# A nanobody against a histidine kinase's helical surface

An asparagine lies at the heart of this site, with charged side chains to one side and small or nonpolar ones to the other. It belongs to the target, a signal transduction histidine kinase dimerisation/phosphoacceptor domain-containing protein from Tautonia.

Target sequence: MTGPNHVREMVHDLRNRLTAIASAAIAIRKSNFDPELSEEMVEIIRNTIDRATETLNGLSQEYPGEER

Starting nanobody: QVQLQESGGGLVQAGGSLRLSCAASGTTYLIVATGWYRQAPGKERELVAGINTFGNPDYADSVKSRFTISRDNAKNTVYLQMNSLKPEDTAVYYCAADFLSRNLRRYWGQGTQVTVSS

This is the structural model for those sequences.
């Protein structure tokens, strides 16, 4: 299941996760660092990074770099 | 309960235009991105265009310069303006939105048919 559409969709998904991380950080600041909201947003940030890392690891397996 | 409603599909002659709409309701969660996908019979679904909450669009090469994605924050609606339509654009078009949540939940609309006759 590889091809230009597969890569485009993976990149789209990664960009959406980066947007989610930025949005969560903005929410923390806008709440004036409310403890309950901040804890929820940090969990979202961590989970989102984990999912993005899984996607990147999958790309590394499908498109291993050449080291010469 | 989150609902995405597509509208604006239909029959059009080649060279014509359609504007699809994707209206979101039933949530207070932030939408971080919305995408339009399409699936023709016997083919894999493909991402056609996307736009994030910051207004940055992205397009498949096959639709660049012909399709424009945009967002109306006041109406919580994302649009896909489709110009210079070709028979190859015939498909069911789906919108999908990613919501800010622990697992970045994605919700899908039910789809709208676009048919381009030659």
């Amino acid at each position: 299941m590889t091809g230009p559409n597969h890569v485009r969709e993976m990149v789209h998904d990664l960009r959406n996760r980066l947007t989610a991380i930025a949005s969560a950080a903005i929410a923390i600041r806008k709440s004036n660092f409310d403890p309950e909201l901040s804890e929820e947003m940090v969990e979202i940030i961590r989970n989102t990074i984990d999912r993005a890392t899984e996607t990147l690891n999958g790309l590394s397996q499908e498109y291993p770099g050449e080291e010469r | 309960q989150v609902q995405l409603q597509e509208s604006g599909g239909g029959l059009v002659q080649a060279g014509g235009s359609l504007r699809l709409s994707c209206a979101a309701s039933g949530t207070t969660y932030l939408i971080v991105a919305t995408g339009w996908y399409r699936q023709a019979p016997g083919k894999e679904r493909e991402l056609v265009a996307g736009i994030n909450t910051f207004g940055n669009p992205d397009y498949a090469d096959s639709v660049k310069s012909r399709f424009t994605i945009s967002r109306d924050n006041a109406k919580n609606t994302v649009y896909l303006q489709m110009n210079s339509l070709k028979p190859e654009d015939t498909a069911v078009y789906y919108c999908a939105a990613d919501f800010l949540s622990r697992n970045l939940r994605r919700y899908w609309g039910q789809g709208t048919q676009v048919t381009v006759s030659s």

All structures and binding outcomes here are computational predictions, not measurements. Numbering runs sequentially along each chain rather than by an antibody scheme. Each round mutates the reference, the best nanobody so far, and is judged against it.

## CDR2

Problem 1. The binder's Pro57 makes no lasting target contact. What does Pro57→Thr do?

Solution. The calculation favors it, and Thr57 enters the reference. Threonine makes no lasting contact either, so contacts do not explain the gain.

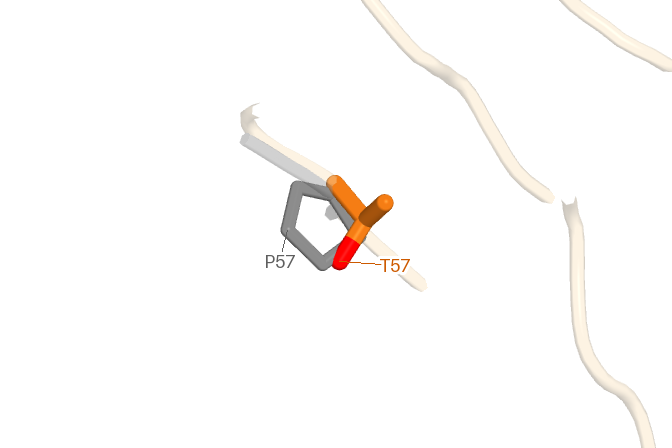
Pro57→Thr, with the old side chain gray and the new one orange; target residues, blue in close-ups, are too distant to appear. Dashes in these pictures mark polar contacts in a single prediction; a bond that most other predictions lack is treated as absent in the text.

Problem 2. Phe54→Ile replaces a ring resting against the target's Thr19, Ala22 and Ile26. How does it fare?

Solution. It is strongly disfavored, so Phe54 stays. Isoleucine keeps no steady hold on the target. Though hydrophobic, it probably lacks the reach and flat face to cover this patch.

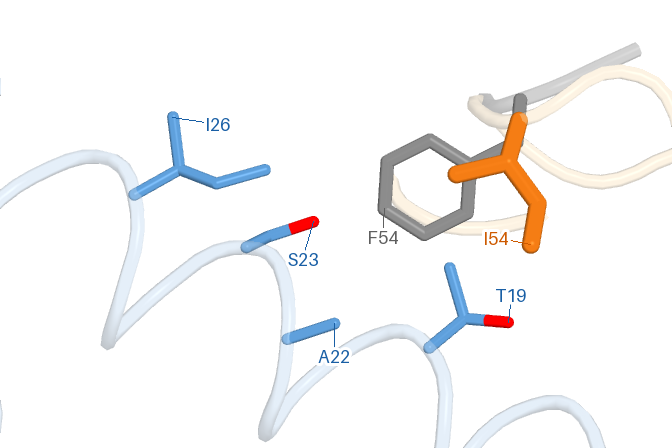
Phe54→Ile beside target residues Thr19, Ala22, Ser23 and Ile26.

## CDR3 and its neighboring loops

Problem 3. This round combines Val32→Thr, Leu100→Thr, Ser101→Tyr and Arg102→Asn. On the target, Val32 meets Ala20; Leu100 covers Ala20, Ser23, Ala24 and Ile44; Ser101 grazes Ile44; and Arg102 touches Glu43 while its backbone hydrogen-bonds to Asn47. What follows?

Solution. The calculation heavily disfavors the set, which is dropped. The binder cannot be placed reliably. Polar threonines may suit the largely nonpolar patch poorly, but no mutation is tested alone.

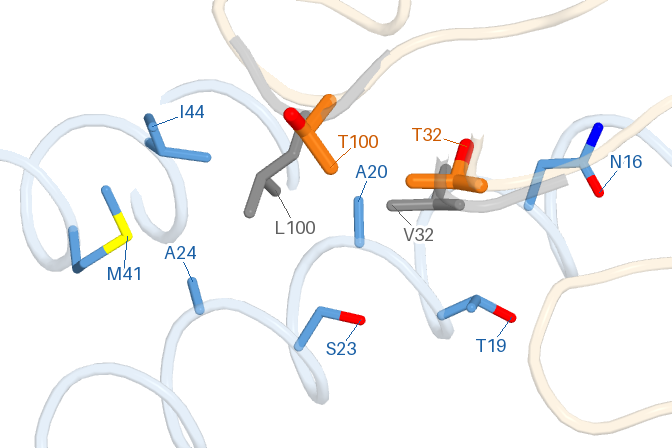
Leu100→Thr and Val32→Thr near target residues including Ala20, Ser23, Ala24 and Ile44.

Problem 4. Leu104→Gly removes a side chain lying against the target's Arg17 and Ala20. What is the effect?

Solution. Glycine is favored and joins the reference. It only brushes Arg17 and Arg51, but the binder's Val32 now reaches the target's Thr19, and the backbones of Arg102 and Asn103 hydrogen-bond to Arg51. Less bulk and more flexibility probably let the loop settle against the target.

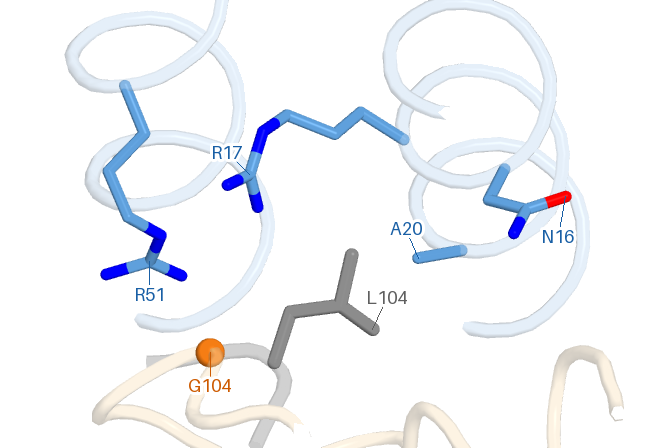
Leu104→Gly with target residues Asn16, Arg17, Ala20 and Arg51.

Problem 5. Thr53→Ser, Asp98→Gly, Asn103→Asp and Gly104→Leu come together. Thr53 skims the target's Thr19 and Ser23, Asp98 hydrogen-bonds to Asn16, Asn103's backbone bonds to Arg51, and Gly104 brushes Arg17 and Arg51. How does the variant compare?

Solution. It is sharply disfavored and discarded, with no trustworthy model of the complex. Restoring leucine undoes the previous gain, and glycine lacks a side chain to bond with Asn16; either could contribute.

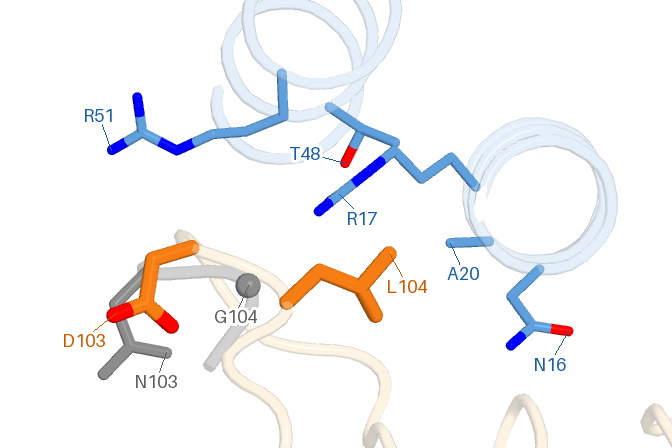
Gly104→Leu and Asn103→Asp near target residues including Arg17, Ala20 and Arg51.

Problem 6. Asn103 hydrogen-bonds through its backbone to the target's Arg51. What does Asn103→Asp do alone?

Solution. The calculation has no real preference, and the reference stands. The bond persists, probably because either residue offers the same backbone. The added charge brings no evident benefit.

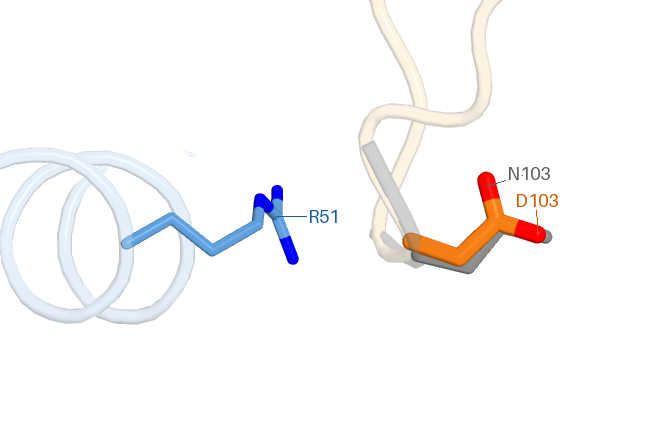
Asn103→Asp beside the target's Arg51.

Problem 7. Consider Leu30→Gly, Tyr59→Leu, Phe99→Val and Asn103→Asp. Leu30 grazes the target's Ser23, Phe99 has no lasting contact, and the backbones of Tyr59 and Asn103 bond to Arg8 and Arg51, respectively. What happens?

Solution. The combination is favored, and all four mutations carry forward. Gly30 and Val99 make no steady contact, Leu59 only skims Arg8, and Asp103 keeps the backbone bond. The binder's unchanged Tyr29 now lies against the target's Leu37, Glu40 and Met41. A neighboring glycine may free it to reach them, though this round cannot assign credit.

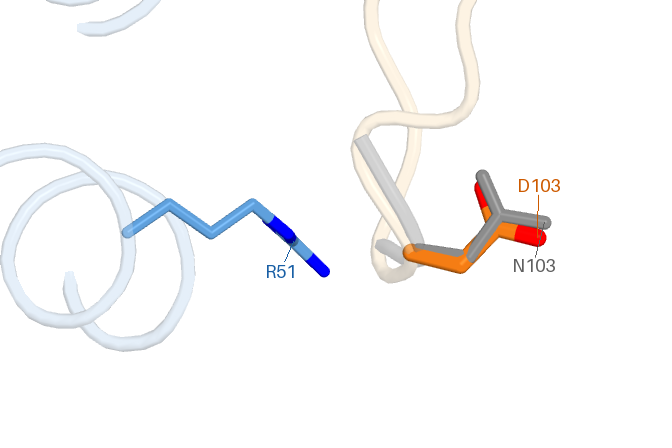
Asn103→Asp, one of this round's mutations, with the target's Arg51.

Problem 8. Asp103→Asn reverts a residue whose backbone bonds to the target's Arg51. What results?

Solution. The two designs are about level, so Asp103 stays. Asparagine makes the same bond, suggesting that the gain in round 7 comes from the other mutations.

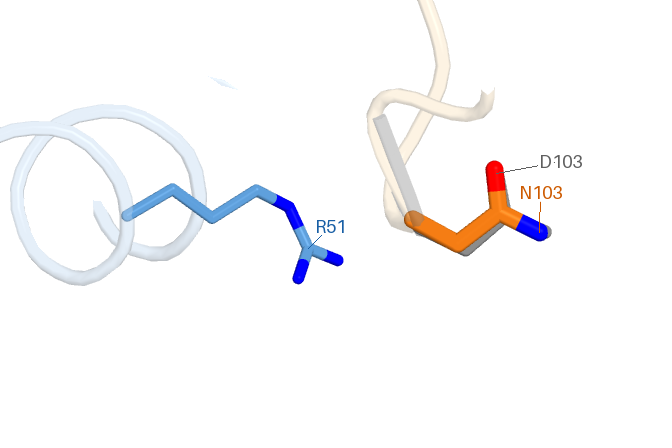
Asp103→Asn next to the target's Arg51.

Problem 9. Arg102 lies along the target's Glu40 and Glu43, forms a salt bridge with Glu40, and bonds through its backbone to Asn47 and Arg51. How does Arg102→Tyr fare?

Solution. It is neither favored nor disfavored, and Arg102 remains. Tyrosine rests against Glu43 and Asn47 and keeps the backbone bond to Asn47. The binder's Tyr29 gains a hydrogen bond to Glu40, while Leu100 loses the target's Ile44. The new contacts may offset the lost ones, salt bridge included.

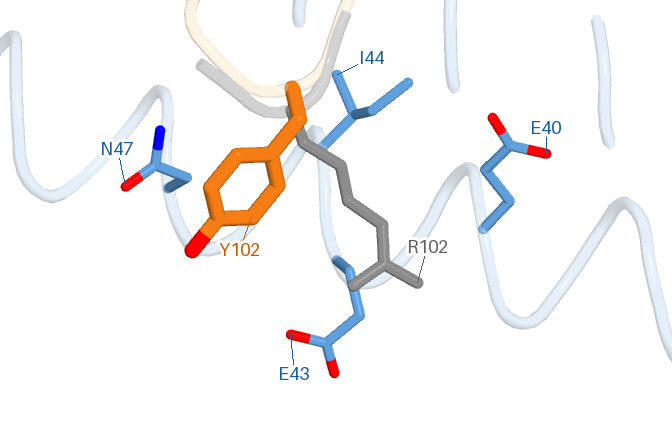
Arg102→Tyr with target residues Glu40, Glu43, Ile44 and Asn47.

## CDR2 along the target's first helix

Problem 10. Thr53→Ser removes a methyl group from a residue skimming the target's Thr19 and Ser23. What is the outcome?

Solution. The calculation is essentially indifferent, and Thr53 is kept. Serine makes the same glancing contacts, so the methyl group appears to add little.

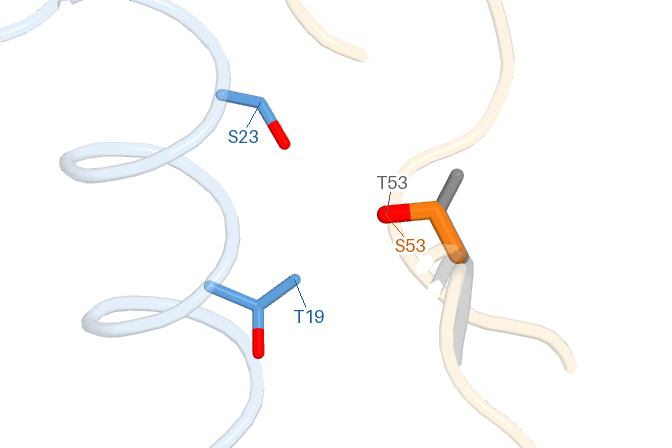
Thr53→Ser beside the target's Thr19 and Ser23.

Problem 11. Leu59 lightly touches the target's Arg8. What does the reversal Leu59→Tyr do?

Solution. The result is a near tie, leaving Leu59 in place. Tyrosine also just grazes Arg8. Together with round 8, this points toward Gly30, Val99 or both as the source of round 7's gain.

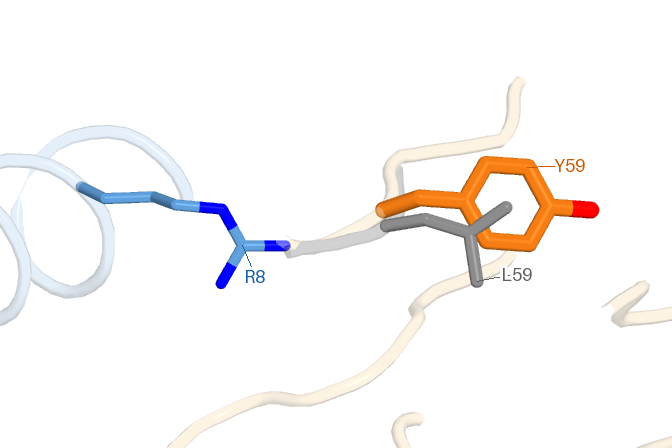
Leu59→Tyr next to the target's Arg8.

## Across the binding loops

Problem 12. This round makes Tyr29→Asn, Asp58→Ile, Leu59→Val and Gly104→Asn. Tyr29 covers the target's Leu37, Glu40 and Met41; Asp58 forms a salt bridge with Arg8, which Leu59 brushes; and Gly104's backbone bonds to Arg17. How does the set compare?

Solution. It is strongly disfavored and set aside. Asn29 loses its patch. Ile58 touches Arg8, Val11 and His12 without a salt bridge, Val59 grazes Arg8, and Asn104 bonds to Arg17 and Thr48 while touching Arg51. Elsewhere, the binder's Asp61 pairs with Arg8, but Leu47 loses its backbone bond there and Phe54 leaves the target's Ile26. The new contacts apparently cannot replace the old, though no single mutation can be blamed.

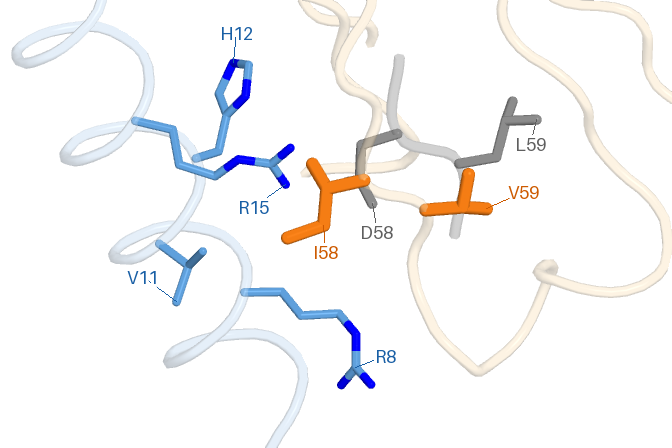
Asp58→Ile and Leu59→Val with target residues Arg8, Val11, His12 and Arg15.

Problem 13. Take Tyr29→Ser, Asp58→Thr, Leu100→Pro and Arg102→His. On the target, Tyr29 covers the Leu37 patch, Asp58 pairs with Arg8, Leu100 sits among Ala20, Ser23, Ala24 and Ile44, and Arg102 engages Glu40, Glu43, Asn47 and Arg51. What happens?

Solution. The calculation disfavors this by a wide margin, and the reference holds. No dependable binding arrangement emerges. Lost packing, lost charge pairs and proline's backbone constraint are all plausible causes.

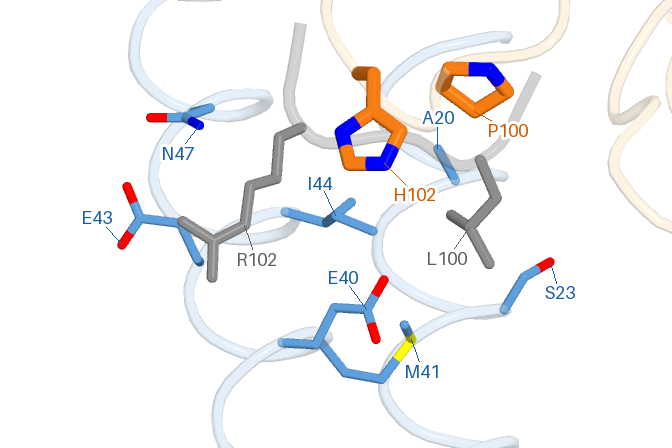
Leu100→Pro and Arg102→His near target residues including Ala20, Glu40, Ile44 and Asn47.

Problem 14. Asp58→Arg, Leu59→Glu, Asp98→Thr and Arg106→His are combined. Asp58 pairs with the target's Arg8, Leu59 grazes it, Asp98 bonds to Asn16, and Arg106 forms a salt bridge with Asp13. What is the verdict?

Solution. Heavily disfavored, the variant is dropped. Thr98 and His106 hydrogen-bond to Asn16 and Asp13, respectively, and Glu59 has no stable partner. Arg58 sits near the target's like-charged Arg15. The binder's Arg45 gains a salt bridge to Glu9, but Leu47 loses Arg8 and Tyr29 loses Leu37. Repulsion and the loss of the original salt bridges probably contribute.

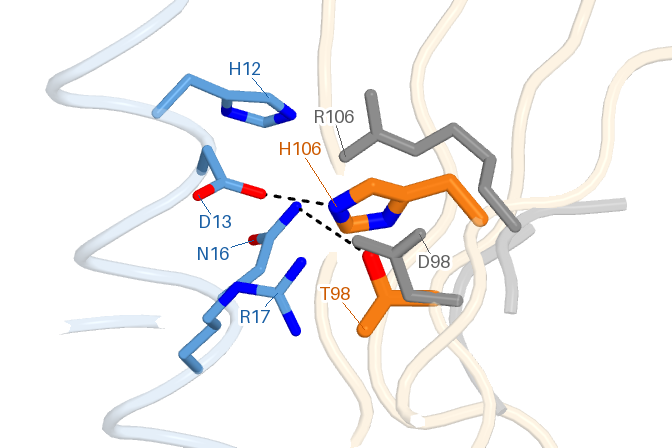
Arg106→His and Asp98→Thr with target residues His12, Asp13, Asn16 and Arg17.

Problem 15. The mutations are Phe54→Met, Asp58→Arg, Leu100→Asp and Ser101→Arg. Phe54 covers the target's Thr19, Ala22 and Ile26, Asp58 pairs with Arg8, Leu100 occupies the patch around Ala20 and Ile44, and Ser101 skims Ile44 and Arg51. How do they fare?

Solution. They are strongly disfavored, and none is kept. The binder's placement is too uncertain to read contacts. Burying aspartate on a nonpolar surface and bringing arginines toward target arginines could both be costly.

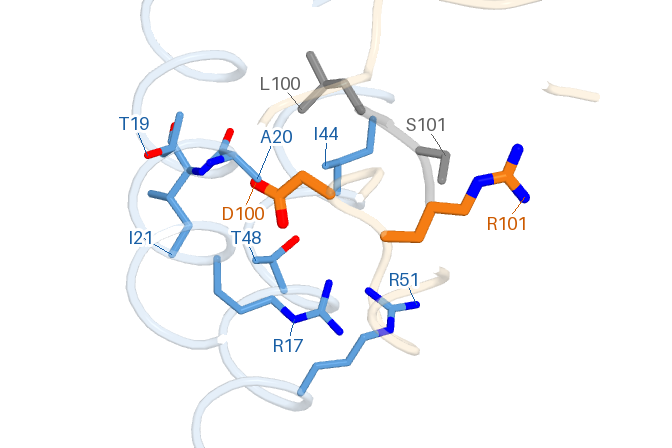
Leu100→Asp and Ser101→Arg, with the variant overlaid on the reference pose, near target residues including Ala20, Ile44 and Arg51.

## The flanks of CDR3 and CDR1

Problem 16. Arg106→Tyr replaces the salt-bridge partner of the target's Asp13. What follows?

Solution. Tyrosine is disfavored by the calculation, so Arg106 stays. The tyrosine hydrogen-bonds to Asp13 and Asn16, while the binder's Asp98 loses its own bond to Asn16. A neutral hydroxyl seems a poor substitute for the charge pair and may compete with Asp98.

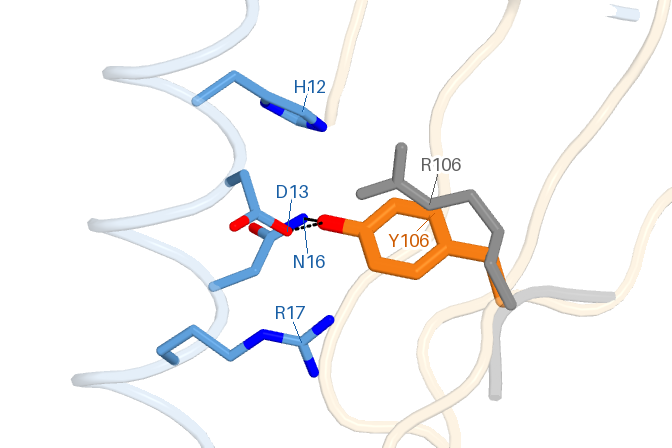
Arg106→Tyr with target residues His12, Asp13, Asn16 and Arg17.

Problem 17. Tyr29 rests against the target's Leu37, Glu40 and Met41. What does Tyr29→Ile do?

Solution. The calculation disfavors it, and Tyr29 is retained. Isoleucine makes no lasting contact, while the binder's Val32 and Arg102 lose their packing against Thr19 and Glu40, respectively. The longer aromatic side chain probably spans a gap that isoleucine cannot.

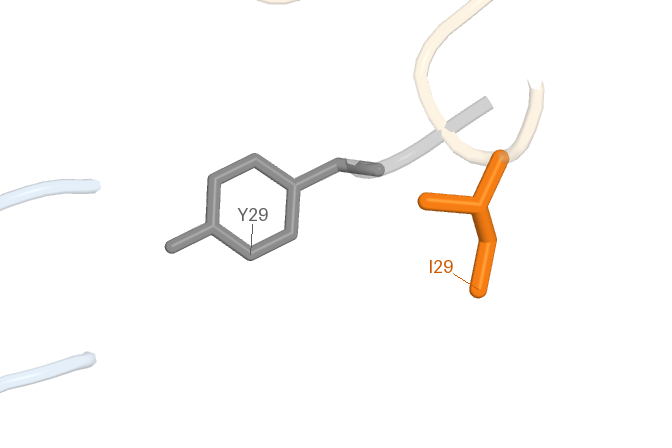
Tyr29→Ile, with the old binder overlaid on the new pose and no target residue near enough to draw.

## What this target wants

The best design is the reference set in round 7, which the calculation strongly favors over the start. It carries Leu30→Gly, Pro57→Thr, Tyr59→Leu, Phe99→Val, Asn103→Asp and Leu104→Gly.

Final nanobody: QVQLQESGGGLVQAGGSLRLSCAASGTTYGIVATGWYRQAPGKERELVAGINTFGNTDLADSVKSRFTISRDNAKNTVYLQMNSLKPEDTAVYYCAADVLSRDGRRYWGQGTQVTVSS

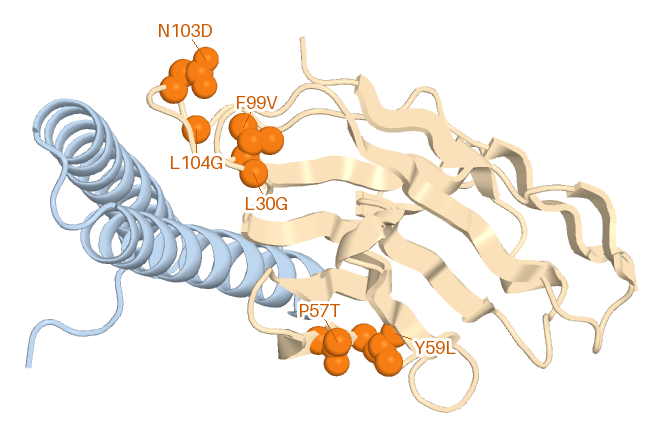
The whole final complex, with the target pale blue, the binder pale orange and side chains that differ from the start as orange spheres.

The predictions favor aromatic binder residues on the outlying hydrophobic patches: Phe54 against the target's Thr19, Ala22 and Ile26, and Tyr29 against Leu37, Glu40 and Met41. They also favor a positive Arg106 opposite Asp13. Single mutations support each choice.

Evidence is less direct for the binder's nonpolar Val32 and Leu100 around the target's Ala20, acidic Asp58 opposite Arg8, and hydrogen-bonding Asp98 at Asn16, since these change only in groups. The binder's Ala33, Leu47 and Asn52 also carry modelled contacts but go untested.

Glycine is preferred over leucine at binder position 104, apparently letting the CDR3 backbone engage the target's Arg51, and threonine over proline at 57, for reasons the contacts leave open. Positions 53, 59, 102 and 103 tolerate the single swaps tried.

For predicted binding, avoid trading the contacting rings for isoleucine or Arg106 for tyrosine. More tentatively, avoid polar residues or proline at 100, positive charge at 58, and changing several anchoring residues at once.